The target is a bacterial protein of the DUF2254 family. Its binding site is a mostly helical surface, where hydrophobic side chains lie among charged and polar ones.

Target sequence: TPVPVHSLLFRTSEALTSRQEAELEKAVAFGDIESPENGPFGAIRTISDIALKALSPAVNDPSRAVQALDQIEAILIRLSPMIDAQEKELASRPDASVLRDWMRSWAEYVAAATDEIRQFGTTSIQIQRRLRALFADLASICPASQHQALSERVAVLDRGTDRWWNDPLDRRLSTVADPEGIGGAERE

The starting design is a 66-residue minibinder with two helices: KKKLKKKFIEEFFEYGSEFFKILNKLAKKLDDNGDGFDPDDLDDLTDEVVELIEFYNKIFKILLEN

Computed backbone of the complex, before any changes:
């Protein structure tokens, strides 16, 4: 593993005194640090940027973008139950407005993880089909409250198919989910 | 006291900076035609992101109790 980050984080967290915990809470509440942007949300954005770079005209390697999407899906699967639990706790605490502002919603995570890849991949059947598989996989495991963010994006894919592909075969191919991101595998 | 607060926070979030440096190195492997890129590197990255998520969940719980 290239990163010992987990060890440093646990050591610091385990060594916290009550005073240090109170100061950390205040700093997060005041936004003195780039807390949401340096945490899991920022990690998702960075991995999305890796996929976008792979889709750039200079690189033009959708298979690498699919590899990044594989990791994005794995991360979103693990985020889903944590975010659901957090949102339920916040719903019971209307006075926690600062904490609500500090956090990112499920919809915000899904948007950061997938929206630009979808937009830049509109002409790639491989990316379209991998995204459909990603949204389908997430829908199969996430709670109902998280479904709308996924179905909205599938609907955007459907509308893009109507606008972008003139041939009926290409339209059908773009709507088939492709969990492996190989492109056209079902026809072969 | 204010100095202690700032140093403590800087130590916690210096971790985030090092994490993103590692992500940028992986992005460069992908850009450079992937010589030496190993799918297992991405699996390790996912595990590190999950641990980061657990840390931020701990912060969430501390803030919720206050």
């Amino acid at each position: 593993t290239p990163v010992p980050v987990h060890s440093l984080l646990f050591r610091t967290s385990e060594a916290l005194t009550s005073r240090q915990e109170a100061e950390l809470e205040k700093a997060v509440a005041f936004g003195d640090i780039e807390s949401p942007e340096n945490g899991p949300f920022g990690a998702i954005r960075t991995i999305s940027d890796i996929a976008l770079k792979a889709l750039s005209p200079a690189v033009n390697d959708p298979s690498r973008a699919v590899q990044a999407l594989d990791q994005i899906e794995a991360i979103l699967i693990r985020l889903s139950p944590m975010i659901d639990a957090q949102e339920k706790e916040l719903a019971s605490r209307p006075d926690a407005s600062v904490l609500r502002d500090w956090m990112r919603s499920w919809a915000e995570y899904v948007a950061a993880a997938t929206d630009e890849i979808r937009q830049f991949g509109t002409t790639s059947i491989q990316i379209q089909r991998r995204l459909r598989a990603l949204f389908a996989d997430l829908a199969s495991i996430c709670p109902a409250s998280q479904h709308q963010a996924l179905s909205e994006r599938v609907a955007v894919l459907d509308r893009g198919t109507d606008r972008w592909w003139n041939d009926p075969l290409d339209r059908r191919l773009s709507t088939v989910a492709d969990p492996e991101g190989i492109g056209g595998a079902e026809r072969e | 006291k204010k100095k202690l607060k700032k140093k403590f926070i800087e130590e916690f979030f210096e971790y985030g900076s090092e994490f993103f440096k590692i992500l940028n190195k992986l992005a460069k492997k992908l850009d450079d035609n992937g010589d030496g890129f190993d799918p297992d590197d991405l699996d390790d990255l996912t595990d590190e992101v999950v641990e980061l998520i657990e840390f931020y969940n701990k912060i969430f719980k501390i803030l919720l109790e206050n």

At the start, the binder's second helix makes most of the contacts, running from target Q67 past I75 and M82 to L99. Structures and outcomes alike are computed rather than measured, so every statement about binding is a prediction. Each candidate adds mutations to the reference, the best binder so far.

## Candidate 1

Relative to the starting design, would G16N with D43E be expected to raise or lower binding? Raise it, most likely, and both mutations enter the reference. The glycine has no steady contact, while the asparagine grazes target N38. Either acid at 43 only brushes target Q71. The pose shifts, bringing binder F13 against target D32. Replacing glycine may also steady the first helix, but neither mutation is tested alone.

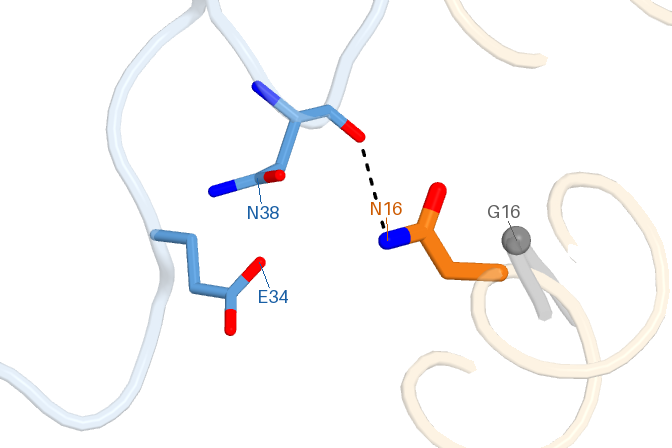
G16N near target E34 and N38, with the old side chain gray, the new one orange and target residues blue. Throughout, dashed lines are the polar contacts of just the one model drawn; the text follows the consensus of the predictions, so the two can differ.

## Candidate 2

Do F12Y and P39E hurt or help binding? They are predicted to hurt, so the reference stays. The tyrosine reaches target I33, where the phenylalanine had no steady partner, but the glutamate loosens the proline's contact with target Q67. The binder shifts, and its I9, F13 and D31 lose target L24, D32 and K53, respectively. Those losses may outweigh the gain.

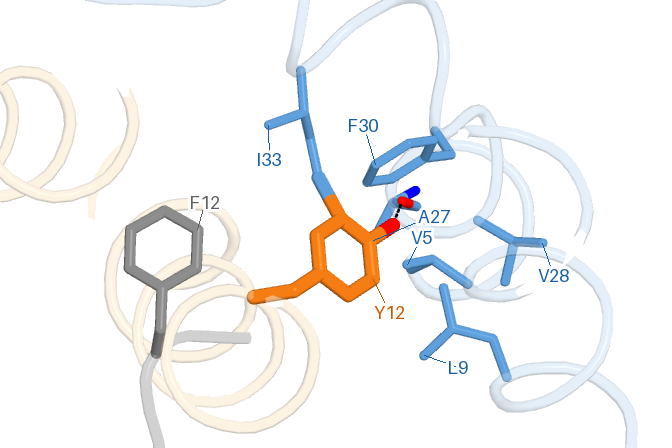
F12Y with target A27, V28, F30 and I33, the old binder laid onto the new pose.

## Candidate 3

What is the call on F12Y with L63A: keep, cut or indifferent? Cut; predicted binding worsens. The tyrosine now lies against target L24, A27 and I33, while the alanine keeps target L99 but gives up V28. In the shifted pose, binder F13 leaves target D32 and binder Y56 leaves target G39. Added contacts at one position do not ensure a better interface overall.

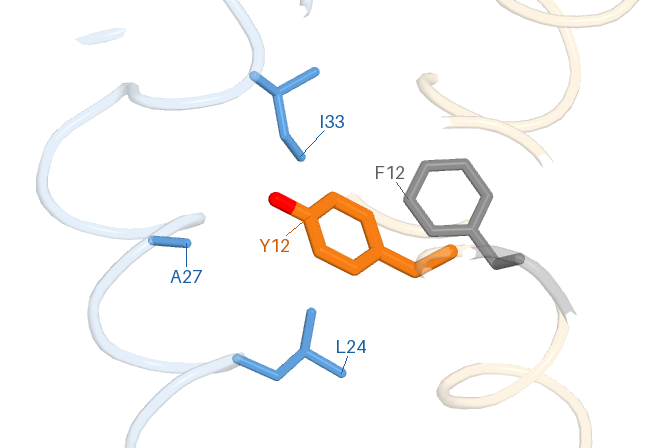
F12Y with target L24, A27 and I33, the old binder laid onto the new pose.

## Candidate 4

What do F8M and I53F do to affinity? They leave it about unchanged in the model, and neither is kept. The larger ring at 53 retains target P40, L79 and M82 and adds I83, Q86 and Y109. The methionine, however, loses the phenylalanine's contacts with target L16 and Q20. Gains and losses may cancel as the pose moves.

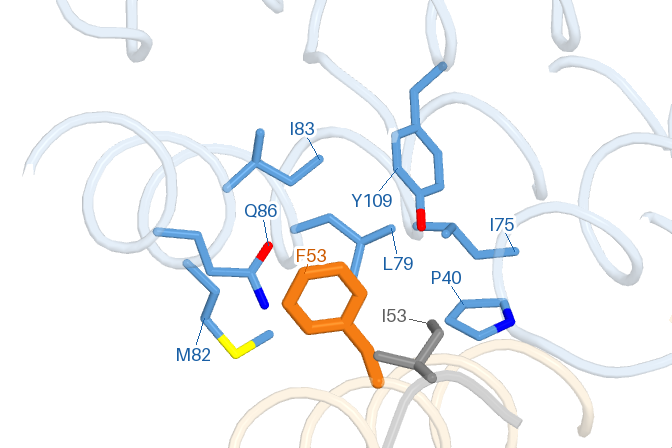
I53F among target P40, L79, M82, I83, Q86 and Y109.

## Candidate 5

Would I9V, E48F and F60R be expected to raise or lower binding? Lower it sharply, and all are dropped. The model cannot place this binder reliably, so only the old contacts can guide us. Binder I9 lay against target E23, L24 and A27, E48 hydrogen-bonded to target H6, and F60 nestled among target Q86, E89, L90, L99 and M103. Putting a charge into that partly hydrophobic patch is a plausible cause, though the other mutations may contribute.

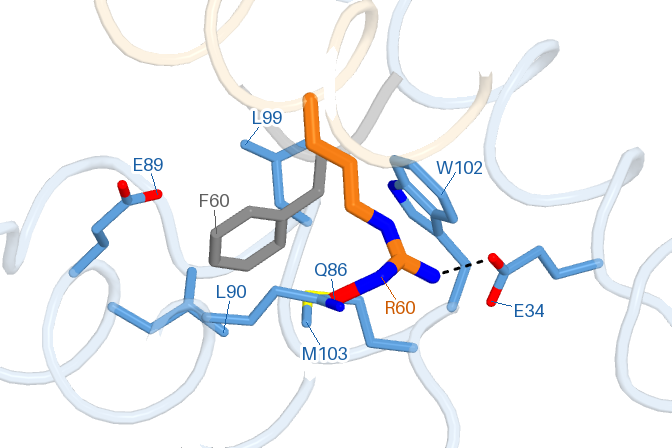
F60R with target Q86, E89, L90, L99, W102 and M103.

## Candidate 6

Do F37L and L64I help or hurt? They hurt predicted binding and are discarded. Binder loop position 37 trades target R64 for I50. The isoleucine at 64 keeps target L99 and the backbone hydrogen bond to R93, but loses E89. The pose shifts, parting binder F13 from target D32. Both mutations remain hydrophobic, so shape may be what matters here.

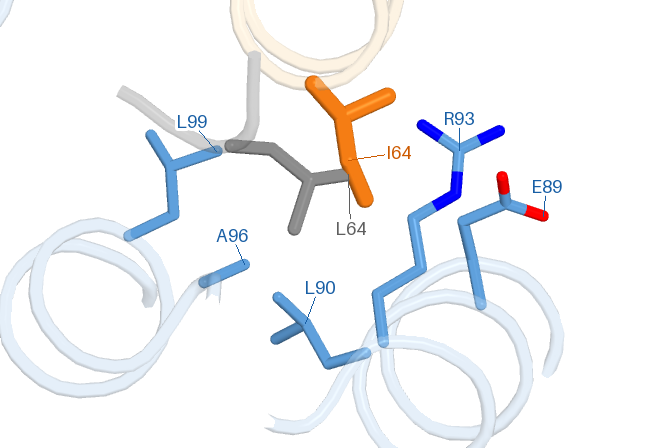
L64I beside target E89, L90, R93 and L99.

## Candidate 7

Should we keep or cut F12I, K58N and L63R? Cut; modelled binding weakens. The isoleucine finds target L24, and the arginine adds target W102 and hydrogen bonds to the backbone of V28 and A29. The asparagine, though, loses the lysine's hydrogen bond to the target T12 backbone and its contact with L16. Binder F13 and D31 also lose contacts as the pose moves, and the arginine's gains apparently cannot compensate.

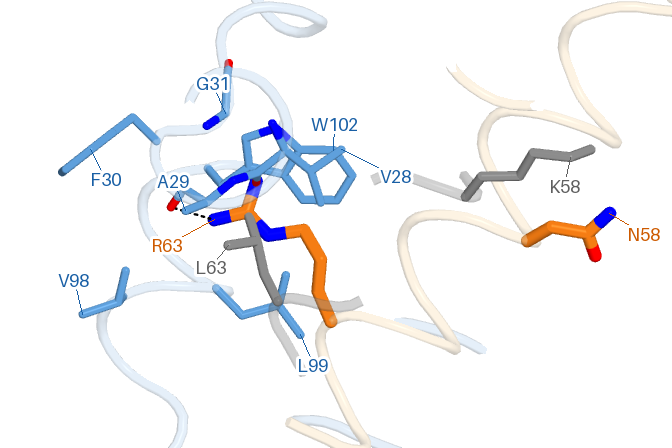
L63R and K58N, with target V28, A29, L99 and W102.

## Candidate 8

What do F12Y, V50F and Y56H do to affinity? They raise it, by prediction, and all join the reference. The tyrosine at 12 meets target I33. Where the valine touched only target R78, the phenylalanine also covers A74 and I75, a surface suited to a broad nonpolar ring. The histidine keeps target P40 and gains I33, giving up G39, W102 and a hydrogen bond to the E34 backbone. The pose shifts, and binder N16 bonds to the target G39 backbone. F12Y has now appeared in both losing and winning company, which suggests that its partners matter.

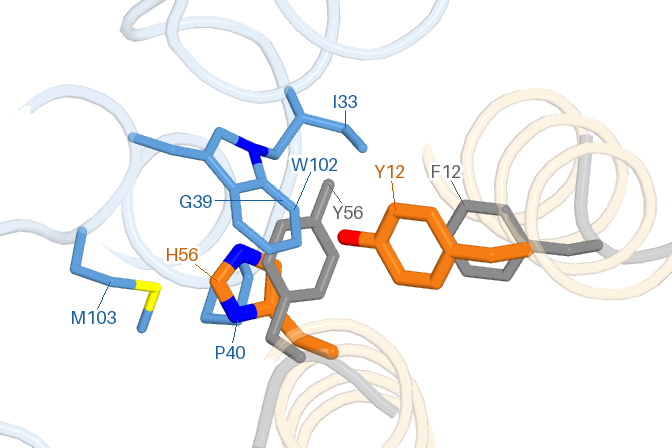
Y56H and F12Y with target I33, G39, P40 and W102, the old binder laid onto the new pose.

## Candidate 9

Would F13V with F50E be expected to strengthen or weaken binding? Weaken it, most likely, so the reference stands. The valine loses the ring's contacts with target V28 and D32. The glutamate stays against target R78, with no salt bridge evident, and abandons A74 and I75. A nearby opposite charge seems a poor exchange for nonpolar coverage, although the loss at 13 could also be responsible.

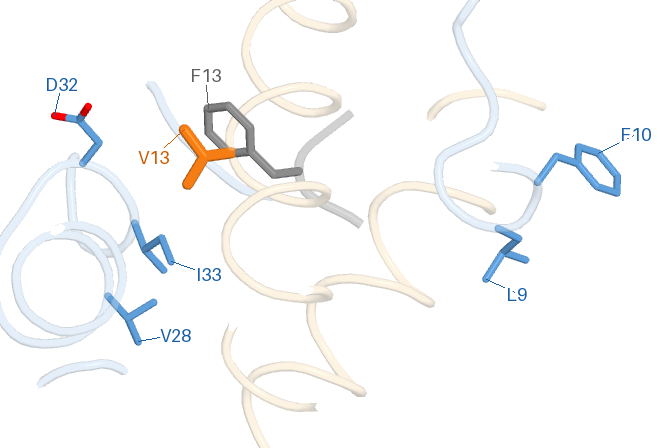
F13V near target V28, D32 and I33.

## Candidate 10

Do L30K and E54Q hurt or help? Neither, the model suggests, and they are set aside. The lysine loses the leucine's contacts with target I50 and K53, while position 54 skims target R78 before and after. In the shifted pose, binder D31 moves its salt bridge from target K53 to R64 and binder L23 gains target A43, perhaps making up the loss.

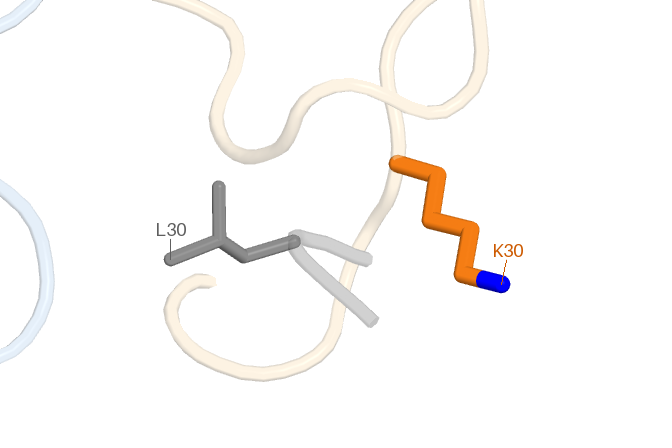
L30K, with the old binder laid onto the new pose and no target residue close enough to draw.

## Candidate 11

What is the call on I22K with P39E? Keep; predicted binding improves, and this becomes the reference. Position 22 has no steady target contact either way, and the glutamate trades the proline's contact with target Q67 for a place near the like-charged D70. These local changes do not explain the gain. Elsewhere, binder Y12 leaves target I33 for W102 and hydrogen bonds to N38 and the G39 backbone. Lysine may suit an exposed position better, but that is conjecture.

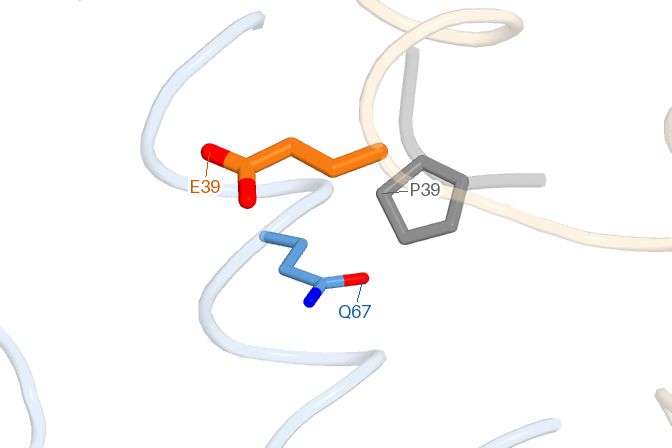
P39E beside target Q67.

## Candidate 12

What do F19V and F20H do to affinity? They are predicted to raise it, and both are carried forward. The valine gives up target A43. The histidine keeps the old ring's contacts with target N38, G42 and A43 and adds hydrogen bonds to the backbone of E37 and G39. A polar ring plausibly suits this loop because it can both cover it and bond to it. Binder L23 also gains target A43 and I47, while binder N16 takes over from Y12 in bonding to target N38.

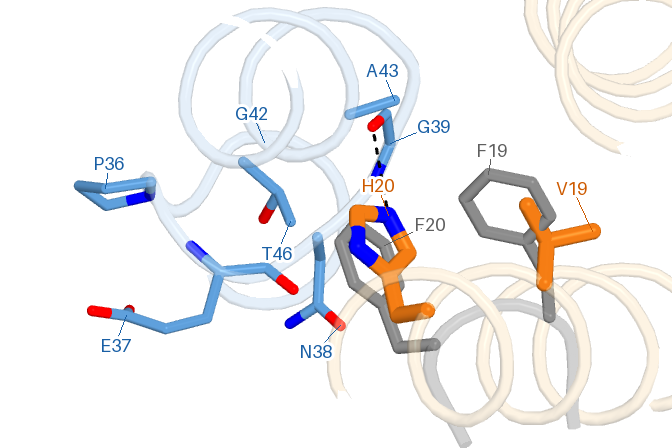
F20H and F19V with target E37, N38, G39, G42 and A43.

## Candidate 13

Would K7R and E54D be expected to raise or lower binding? Neither; it likely stays level, and the reference is unchanged. Both mutations preserve charge outside the interface core. Position 7 has no steady partner, and the aspartate merely brushes target R78. Binder F13 loses target D32 with no evident cost.

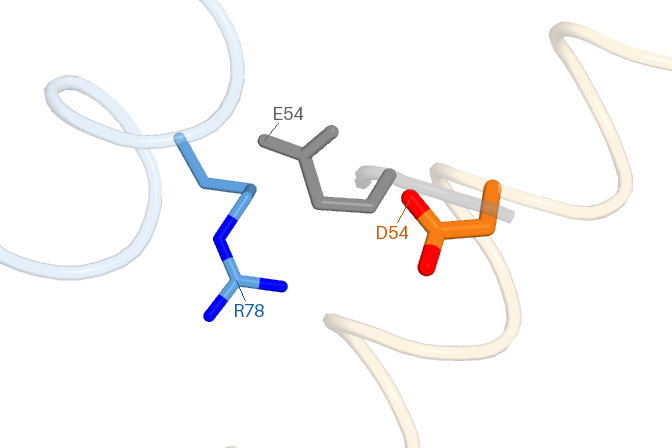
E54D near target R78.

## Candidate 14

Do L23A, A27S and D32N help or hurt? Neither, by prediction, so none is adopted. The leucine lay against target A43, T46 and I47, whereas the alanine only skims T46 and I50. The serine gives up target I50 but adds a hydrogen bond to K53, and binder position 32 stays out of contact. New bonds from binder Y12 to the backbone of target I33 and G39 may offset those lost by binder N16 and H20.

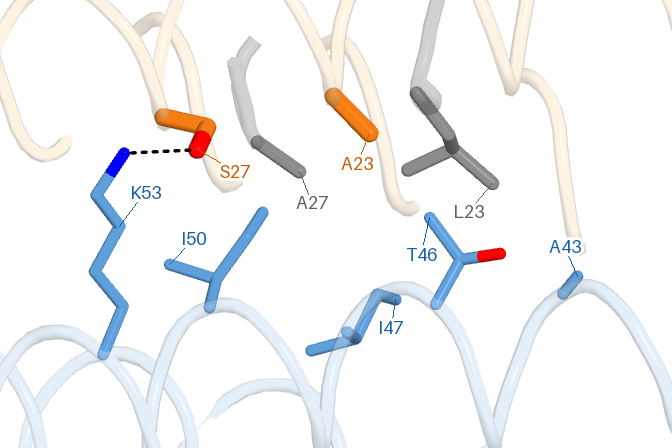
L23A and A27S with target A43, T46, I47, I50 and K53.

## Candidate 15

Is A27S with L63A a keep or a cut? Indifferent; computed binding is flat, and the reference remains. The serine retains target I50 and adds a hydrogen bond to K53. The alanine keeps target F30 but loses K26. Either both effects are small or they cancel.

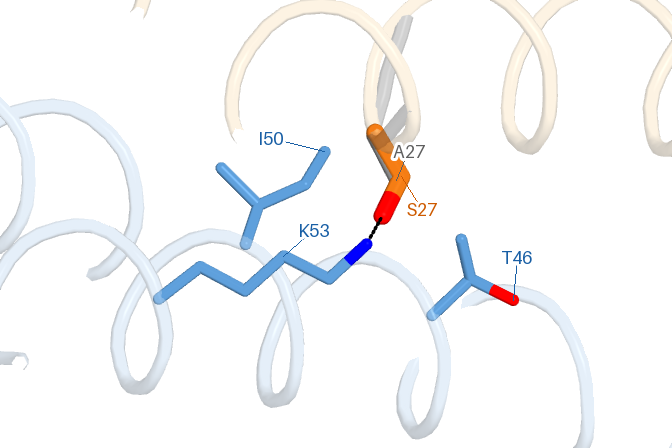
A27S with target T46, I50 and K53.

## Candidate 16

What do V49I and N66S do to affinity? They leave predicted affinity much as it is, and neither is retained. Isoleucine touches the same target A43 and I75 as valine, so its extra carbon seems to add little. Terminal position 66 has no steady contact in either form.

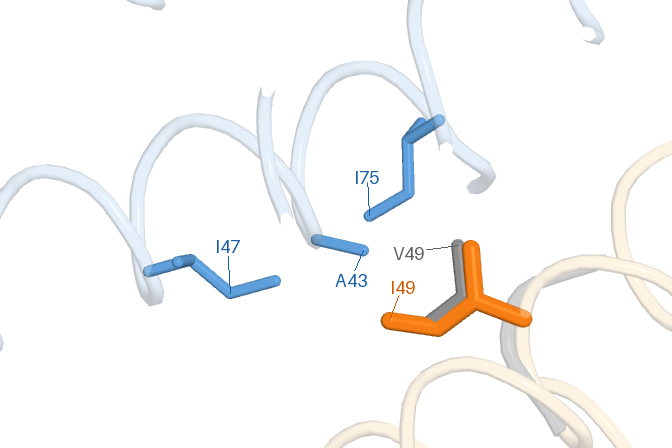
V49I among target A43, I47 and I75.

## Candidate 17

Would Y12D with F37Q be expected to raise or lower binding? Lower it greatly, and both are rejected. The aspartate loses the tyrosine's contact with target I33. The glutamine loses target I50 and only grazes R64, where the phenylalanine rested against both. The pose shifts, and binder N16 loses its hydrogen bonds to target N38 and G39. Stripping rings from both ends of the first helix plausibly unseats it, though the blame cannot be divided.

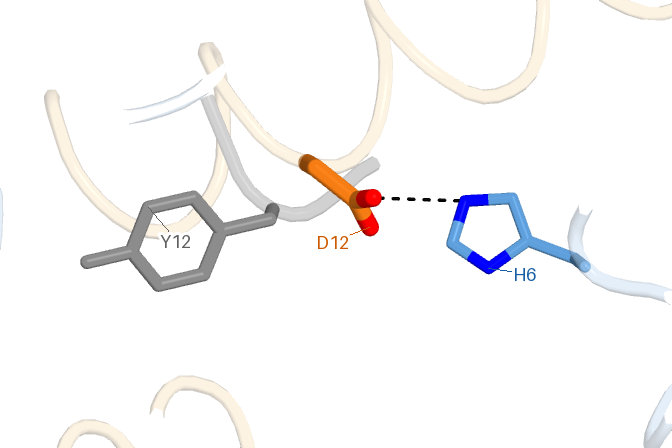
Y12D with target H6, the old binder laid onto the new pose.

The best design overall is candidate 12, which carries F12Y, G16N, F19V, F20H, I22K, P39E, D43E, V50F and Y56H. Its modelled interface is confident, and its predicted binding is far better than that of the start.

Final sequence: KKKLKKKFIEEYFEYNSEVHKKLNKLAKKLDDNGDGFDEDDLEDLTDEVFELIEFHNKIFKILLEN

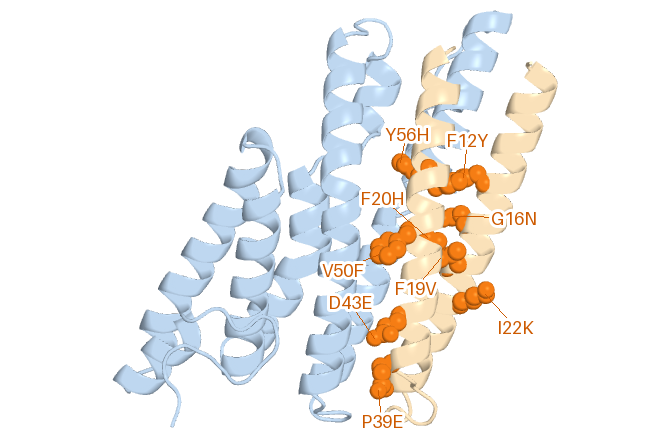
The final complex, with the target pale blue, the binder pale orange and side chains that differ from the start as orange spheres.

So what does this target want? The predictions favor a hydrophobic face along the binder's second helix: L42 against target I47 and A68, V49 and F50 around target I75, I53 against target P40, L79 and M82, and F60 against target L90, L99 and M103. Polar binder residues border it, with T46, H56 and N57 hydrogen-bonding to target Q71, E34 and Q86, respectively.

On the first helix, they favor rings at 12 and 13 against target I33, and hydrogen-bonding side chains, N16 and H20, facing the target's E37 to G39 loop. Binder L23, L30 and loop residue F37 cover the surface around target I47 and I50, while binder D31 pairs with target K53.

The predictions argue against replacing the rings at binder positions 12, 13, 37, 50 and 60 with smaller or charged side chains, and against counting on extra bulk at 49 or 53. Since every candidate combines mutations, these preferences are firmer as a pattern than for any single position.